# Editing a nanobody against a HesA/MoeB/ThiF family protein

Target, a HesA/MoeB/ThiF family protein from Nitrospirota: MMLQGFTMEHQQKLKASTALIAGVGGLGGTAALYLAMAGIGKMVFIHSGDLTLSNMNRQILMKHGWIGKSRVIQAKKTITEINPDVDVEIIDERFTEQNVGRFLDGTDIVLSARPNFHERRLLNRACVDNKVPMVEAAMNGMEGYLFNIVPGMTPCLNCVFPDDNPEWEELGFAVLGAVSGTLGCMMSIEAIKLLTGYGKPLRSEMLVFNTMNMDFRKLKTLKDAQCKVCGR

Starting nanobody, numbered sequentially along its chain: QVQLVETGGGLVQPGGSLRLSCTASGFTLSDFRVTWYRQAPGKQRELVAVIRPAGGSTNYTDSVRGRFTISRDNTKNMVYLQMNSLKPEDTAVYYCNVATINSWGQGTQVTVSS

All structures and binding changes here are computed predictions, not measurements.

## Arg33Ala/Ala54Val

Could you tell me whether Arg33Ala/Ala54Val improves the nanobody's affinity for the target?

Result: Yes, predicted affinity improves. In CDR1, Ala33 gives up arginine's hydrogen bond to target Ser17 and salt bridge with target Asp108. In CDR2, Val54 reaches target Asn130 and Lys131, where alanine made no lasting contact.

Elsewhere, binder Leu47 and Val50 settle against target Lys13, and binder Asn59 hydrogen-bonds to the backbone of target Ala16. Binder Tyr37 and Asn97 lose their contacts with Lys13, and Tyr37 its hydrogen bond to the target's Glu9 backbone. The new packing may outweigh these losses, but neither edit can be credited alone. This mutant becomes the working design, the best so far and the basis for comparison.

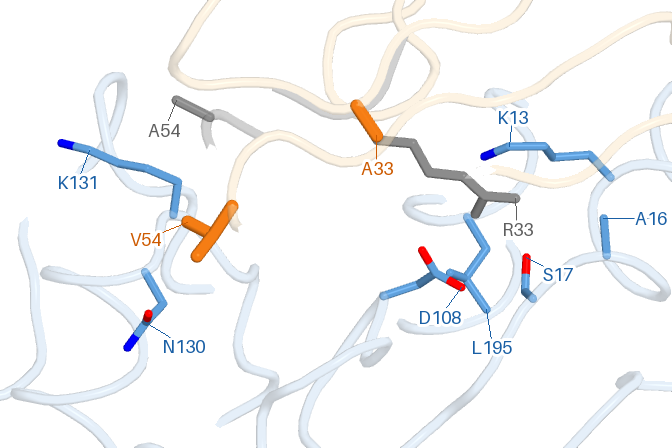
Arg33Ala/Ala54Val near target Ser17, Asp108, Asn130 and Lys131, with old side chains gray, new ones orange and target residues blue. Only one of the repeated predictions is pictured each time, with dashes for its possible hydrogen bonds; the description keeps to bonds found in a majority of the models.

## Arg52Tyr/Asn102Gln

Is Arg52Tyr/Asn102Gln a good idea or a bad idea for binding?

Result: A bad idea; predicted binding drops sharply, and the mutant cannot be placed reliably on the target. In CDR2, Arg52 forms a salt bridge with target Asp108 and a hydrogen bond to the target's Gly106 backbone. Tyrosine cannot supply that charge, a plausible cause, though lengthening CDR3's Asn102, which lies against target Gly197, may also matter.

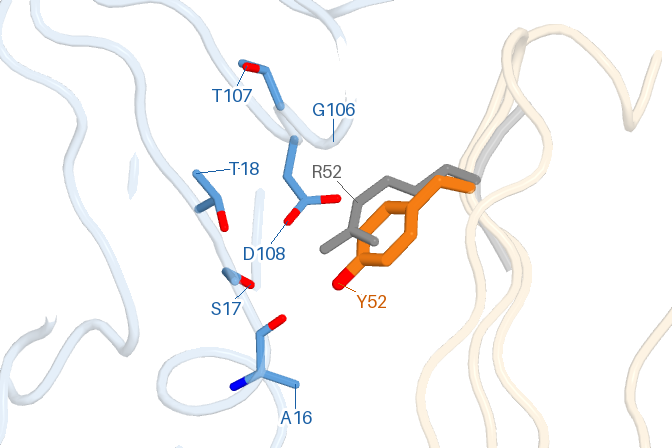
Arg52Tyr, laid onto the earlier pose, near target Gly106 and Asp108.

## Asp31Tyr/Thr100Ala

In the computational model, does Asp31Tyr/Thr100Ala tighten or loosen the complex?

Result: It loosens the modelled complex greatly. In CDR1, Tyr31 touches target Lys131, Pro151 and Gly152 but forfeits aspartate's salt bridge with Lys131. In CDR3, Ala100 keeps the backbone hydrogen bond to target Arg203 but loses threonine's packing against target Leu194. Binder Asn59 also loses its hydrogen bond. The ring's added contacts apparently cannot cover these losses.

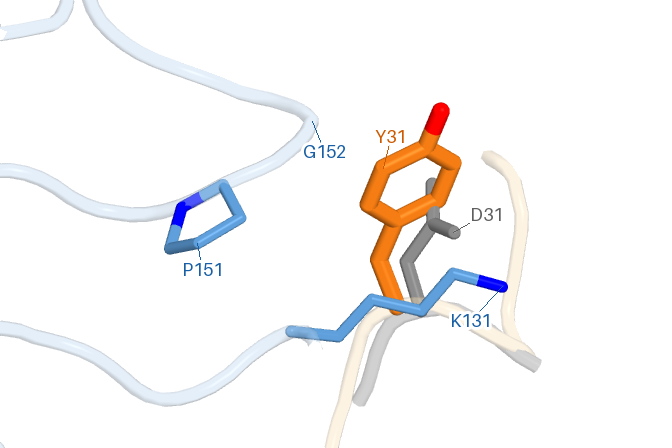
Asp31Tyr beside target Lys131, Pro151 and Gly152.

## Arg52Lys/Ser57Leu

Would you say that Arg52Lys/Ser57Leu improves affinity?

Result: No, predicted affinity drops. Lys52 preserves the salt bridge with target Asp108 and the hydrogen bond to target Gly106, but lacks arginine's packing against both. Leu57, also in CDR2, only grazes the target, much as serine did. Binder Asn59 and Asn102 lose their contacts too. Arginine's broad, flat tip may offer something beyond charge, although the leucine could share the blame.

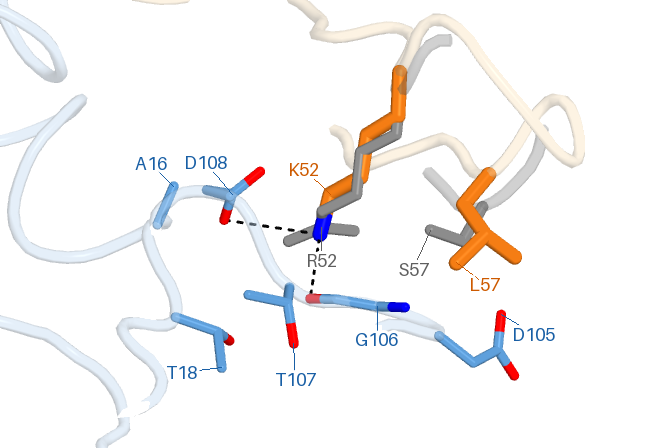
Arg52Lys/Ser57Leu near target Asp105, Gly106 and Asp108.

## Pro53Ser/Ile101Leu

Pro53Ser/Ile101Leu: good idea or bad idea for binding?

Result: Bad idea; predicted binding falls steeply, with no dependable docked structure. In the working design, CDR2's Pro53 rests against target Lys131 and CDR3's Ile101 against target Met153. Serine may make its loop more flexible, and leucine branches differently from isoleucine. Either could spoil the fit.

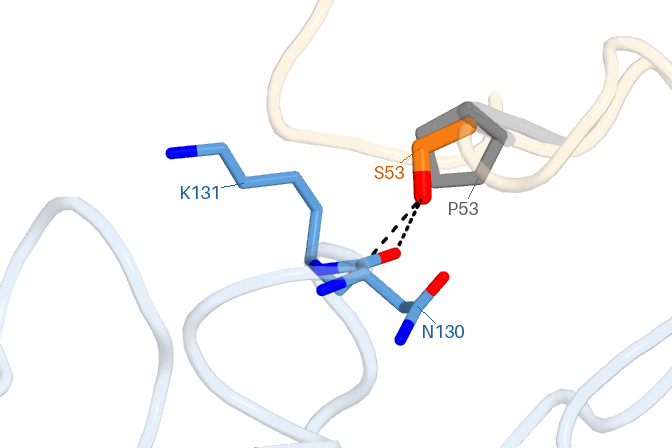
Pro53Ser beside target Asn130 and Lys131.

## Thr35Lys

Does Thr35Lys tighten or loosen the modelled complex?

Result: It loosens the modelled complex so much that the binder's placement becomes uncertain. Thr35, in CDR1, sits against Lys13 on a target helix. A long lysine probably crowds this spot, and it would also bring like charges together.

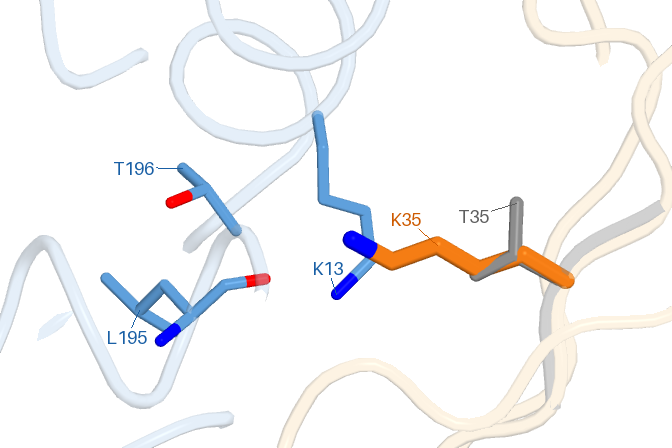
Thr35Lys, laid onto the earlier pose, near target Lys13, Leu195 and Thr196.

## Asp31Gln/Val54Gln

Could you tell me whether Asp31Gln/Val54Gln improves affinity?

Result: No, predicted affinity drops heavily, and no trustworthy pose emerges. Both edits affect contacts with target Lys131. Neutral glutamine cannot replace Asp31's salt bridge, and at binder position 54 it swaps compact, nonpolar valine for a flexible, polar chain. Their separate costs are unknown.

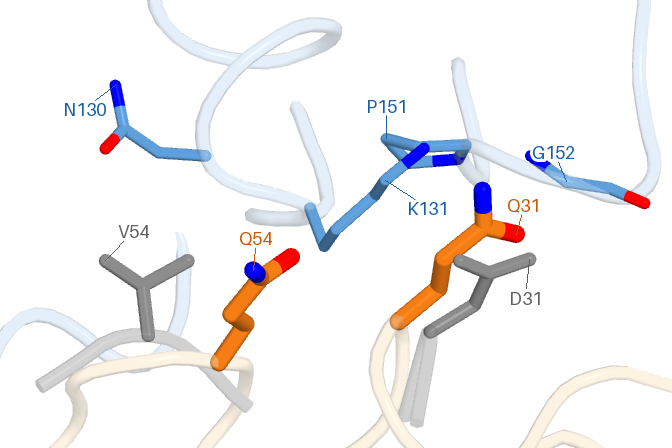
Asp31Gln/Val54Gln, laid onto the earlier pose, near target Asn130 and Lys131.

## Phe32Ile/Asn59Arg

For binding, is Phe32Ile/Asn59Arg a good idea or a bad one?

Result: A bad one; predicted binding is much weaker. In CDR2, Arg59 keeps the hydrogen bond to the target's Ala16 backbone and adds packing there. In CDR1, however, Ile32 loses the contact that phenylalanine made with target Met153. Aromatic rings pair well with methionine, so that loss is the likelier cause, though it is not isolated.

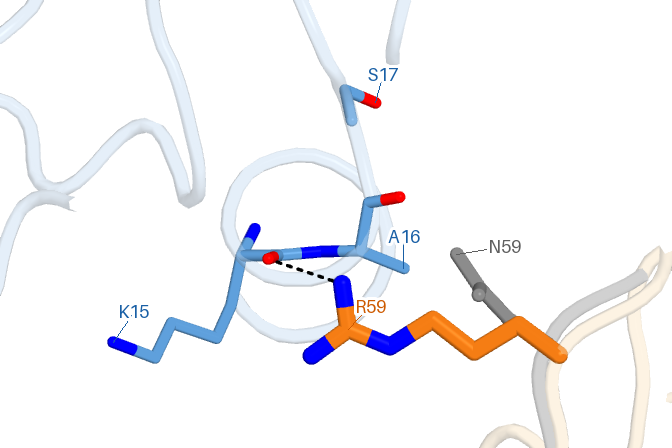
Asn59Arg beside target Lys15, Ala16 and Ser17.

## Asn59Lys/Asn102Ile

In the model, is the complex tighter or looser with Asn59Lys/Asn102Ile?

Result: The modelled complex is far looser, with no well-defined arrangement. Lysine replaces the binder's hydrogen-bonding partner for target Ala16, and isoleucine puts a branched, nonpolar group where asparagine met target Gly197. Without a reliable structure, the contacts cannot say which matters more.

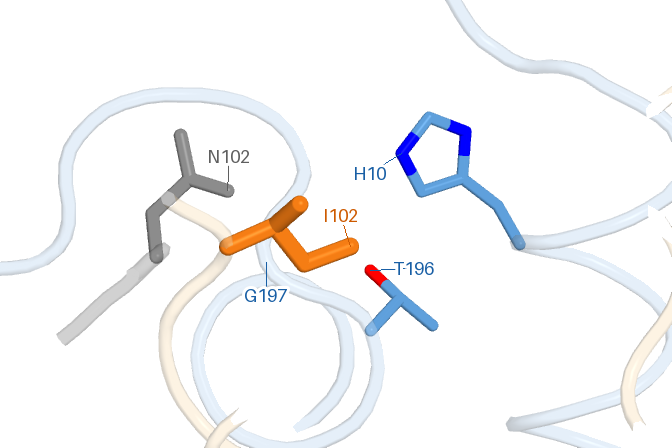
Asn102Ile, laid onto the earlier pose, near target Thr196 and Gly197.

## Gly55Arg

Would you tell me whether Gly55Arg improves affinity?

Result: Yes, predicted affinity improves. Gly55, in CDR2, has no side chain and makes no lasting contact. Arginine reaches across to lie against target Asp105 and hydrogen-bond to target Asn130 and the backbone of target Gly101. Its length and hydrogen-bond donors seem to suit this polar patch, enough to offset losing binder Asn59's hydrogen bond. This mutant becomes the working design.

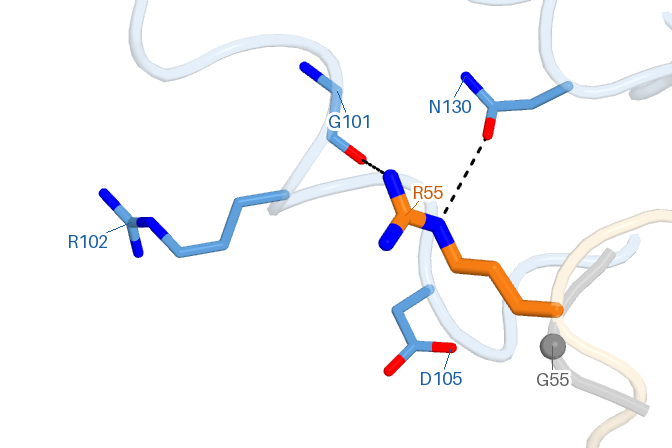
Gly55Arg near target Gly101, Asp105 and Asn130.

## Val50Asp

Is Val50Asp a good idea or a bad idea for binding?

Result: A bad idea; predicted binding drops. Val50, in CDR2, lightly touches target Lys13. Aspartate forms no salt bridge with that lysine and merely brushes target Ala16. Such faint contacts explain little, but shielding a charge from water without a partner may be costly.

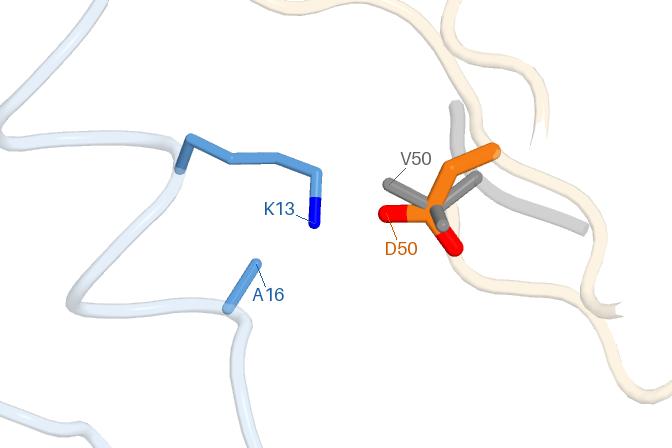
Val50Asp near target Lys13 and Ala16.

## Thr35Ser/Asn59Phe

Does Thr35Ser/Asn59Phe tighten or loosen the complex in the model?

Result: It tightens the modelled complex. Ser35 skims target Lys13 just as threonine did. Phe59 lies against target Ala16, which asparagine only grazes in the design carrying Arg55. A ring covering alanine's methyl group is the more visible explanation, though the serine may contribute. Both edits join the working design.

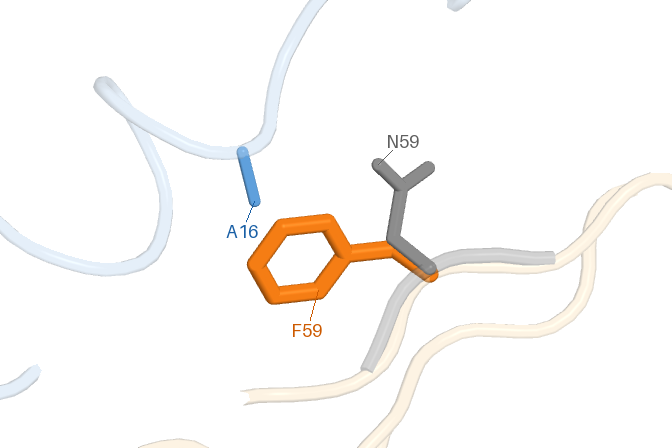
Asn59Phe beside target Ala16.

## Ser35Tyr/Arg52His

Could you say whether Ser35Tyr/Arg52His improves affinity?

Result: No, predicted affinity falls a long way, and the pose is unreliable. Tyrosine, like lysine earlier, may be too large beside target Lys13. Histidine is shorter than arginine and mostly neutral, so it is unlikely to keep the salt bridge with target Asp108.

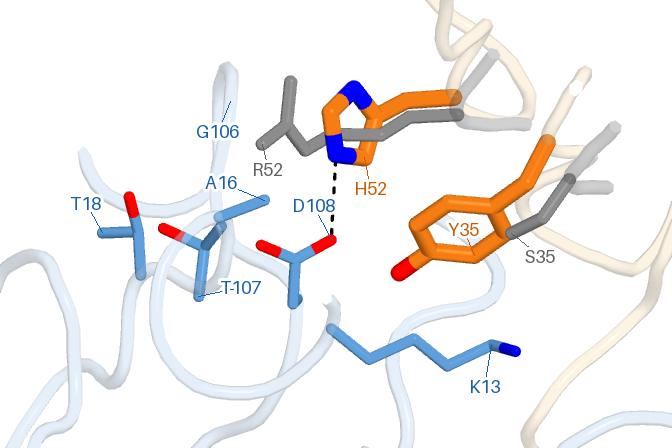
Ser35Tyr/Arg52His near target Lys13, Gly106 and Asp108.

## Arg52Ile/Ile101Leu

Arg52Ile/Ile101Leu: good or bad for binding?

Result: Bad; predicted binding drops sharply, without a convincing docked structure. Isoleucine at binder position 52 offers target Asp108 neither charge nor hydrogen bonds. Leu101 again changes the shape presented to target Met153. Both mutants carrying it fare poorly, but each has a second edit that could be responsible.

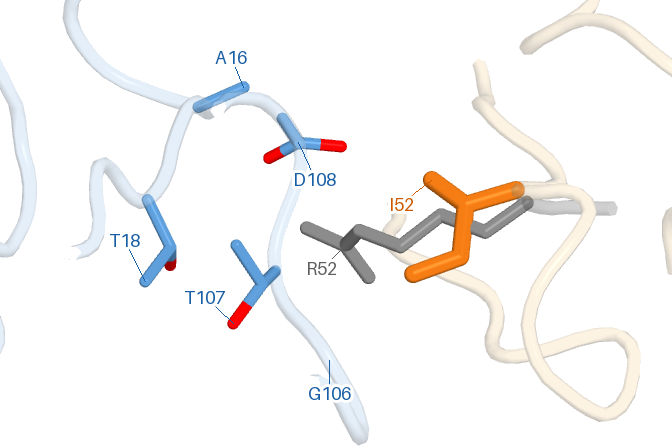
Arg52Ile, laid onto the earlier pose, near target Gly106 and Asp108.

## Phe32Tyr/Phe59Leu

In the computational model, does Phe32Tyr/Phe59Leu tighten or loosen the complex?

Result: It loosens the modelled complex. Phe32 sits firmly against target Met153, whereas Tyr32 only skims the target loop from Val150 to Met153. Leu59 still contacts target Ala16. The added hydroxyl may displace the ring, although leucine's smaller surface could also cost something.

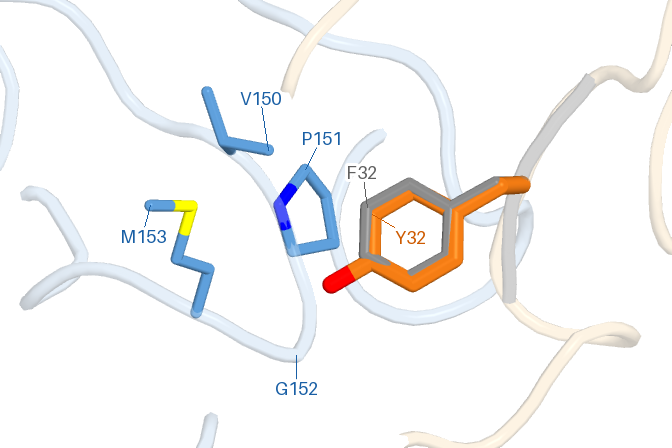
Phe32Tyr beside target Val150, Pro151, Gly152 and Met153.

## What this target wants from a binder

The best design carries Arg33Ala/Thr35Ser/Ala54Val/Gly55Arg/Asn59Phe. It is predicted to bind far better than the starting nanobody, with a confidently modelled interface.

Final sequence: QVQLVETGGGLVQPGGSLRLSCTASGFTLSDFAVSWYRQAPGKQRELVAVIRPVRGSTFYTDSVRGRFTISRDNTKNMVYLQMNSLKPEDTAVYYCNVATINSWGQGTQVTVSS

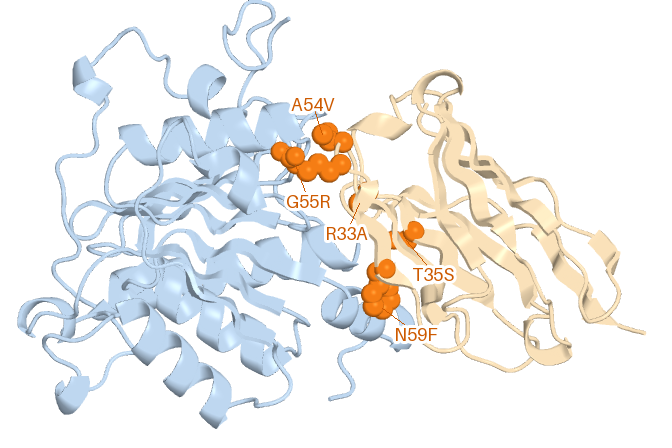
The whole final complex, with the target pale blue, the binder pale orange and side chains that differ from the start as orange spheres.

The predictions favor keeping binder Arg52 opposite target Asp108 and binder Asp31 opposite target Lys131. Every mutant replacing either fares worse, though always with a second edit. Binder Arg33's salt bridge, by contrast, can be given up. The one gain traced to a single edit comes from binder Arg55, which in the final model retains its packing against target Asp105, though not its hydrogen bonds.

They also favor well-fitting nonpolar side chains on the binder: Phe32 and Ile101 against target Met153, Pro53 and Val54 against target Lys131, Val50 against target Lys13, and Phe59 against target Ala16. In CDR3, Thr100 and Asn102 are best left meeting target Leu194 and Gly197. Framework residues Tyr37, Gln44, Arg45, Leu47 and Trp104 hold the target helix spanning Met8 to Lys13, including a salt bridge from Arg45 to target Glu9, but no edit tests them.

The predictions argue against a large side chain at binder position 35, where serine or threonine fits, and against aspartate at position 50. They also warn against assuming that similar residues are interchangeable, since mutants with lysine for Arg52, leucine for Ile101 or tyrosine for Phe32 all lose ground in the model.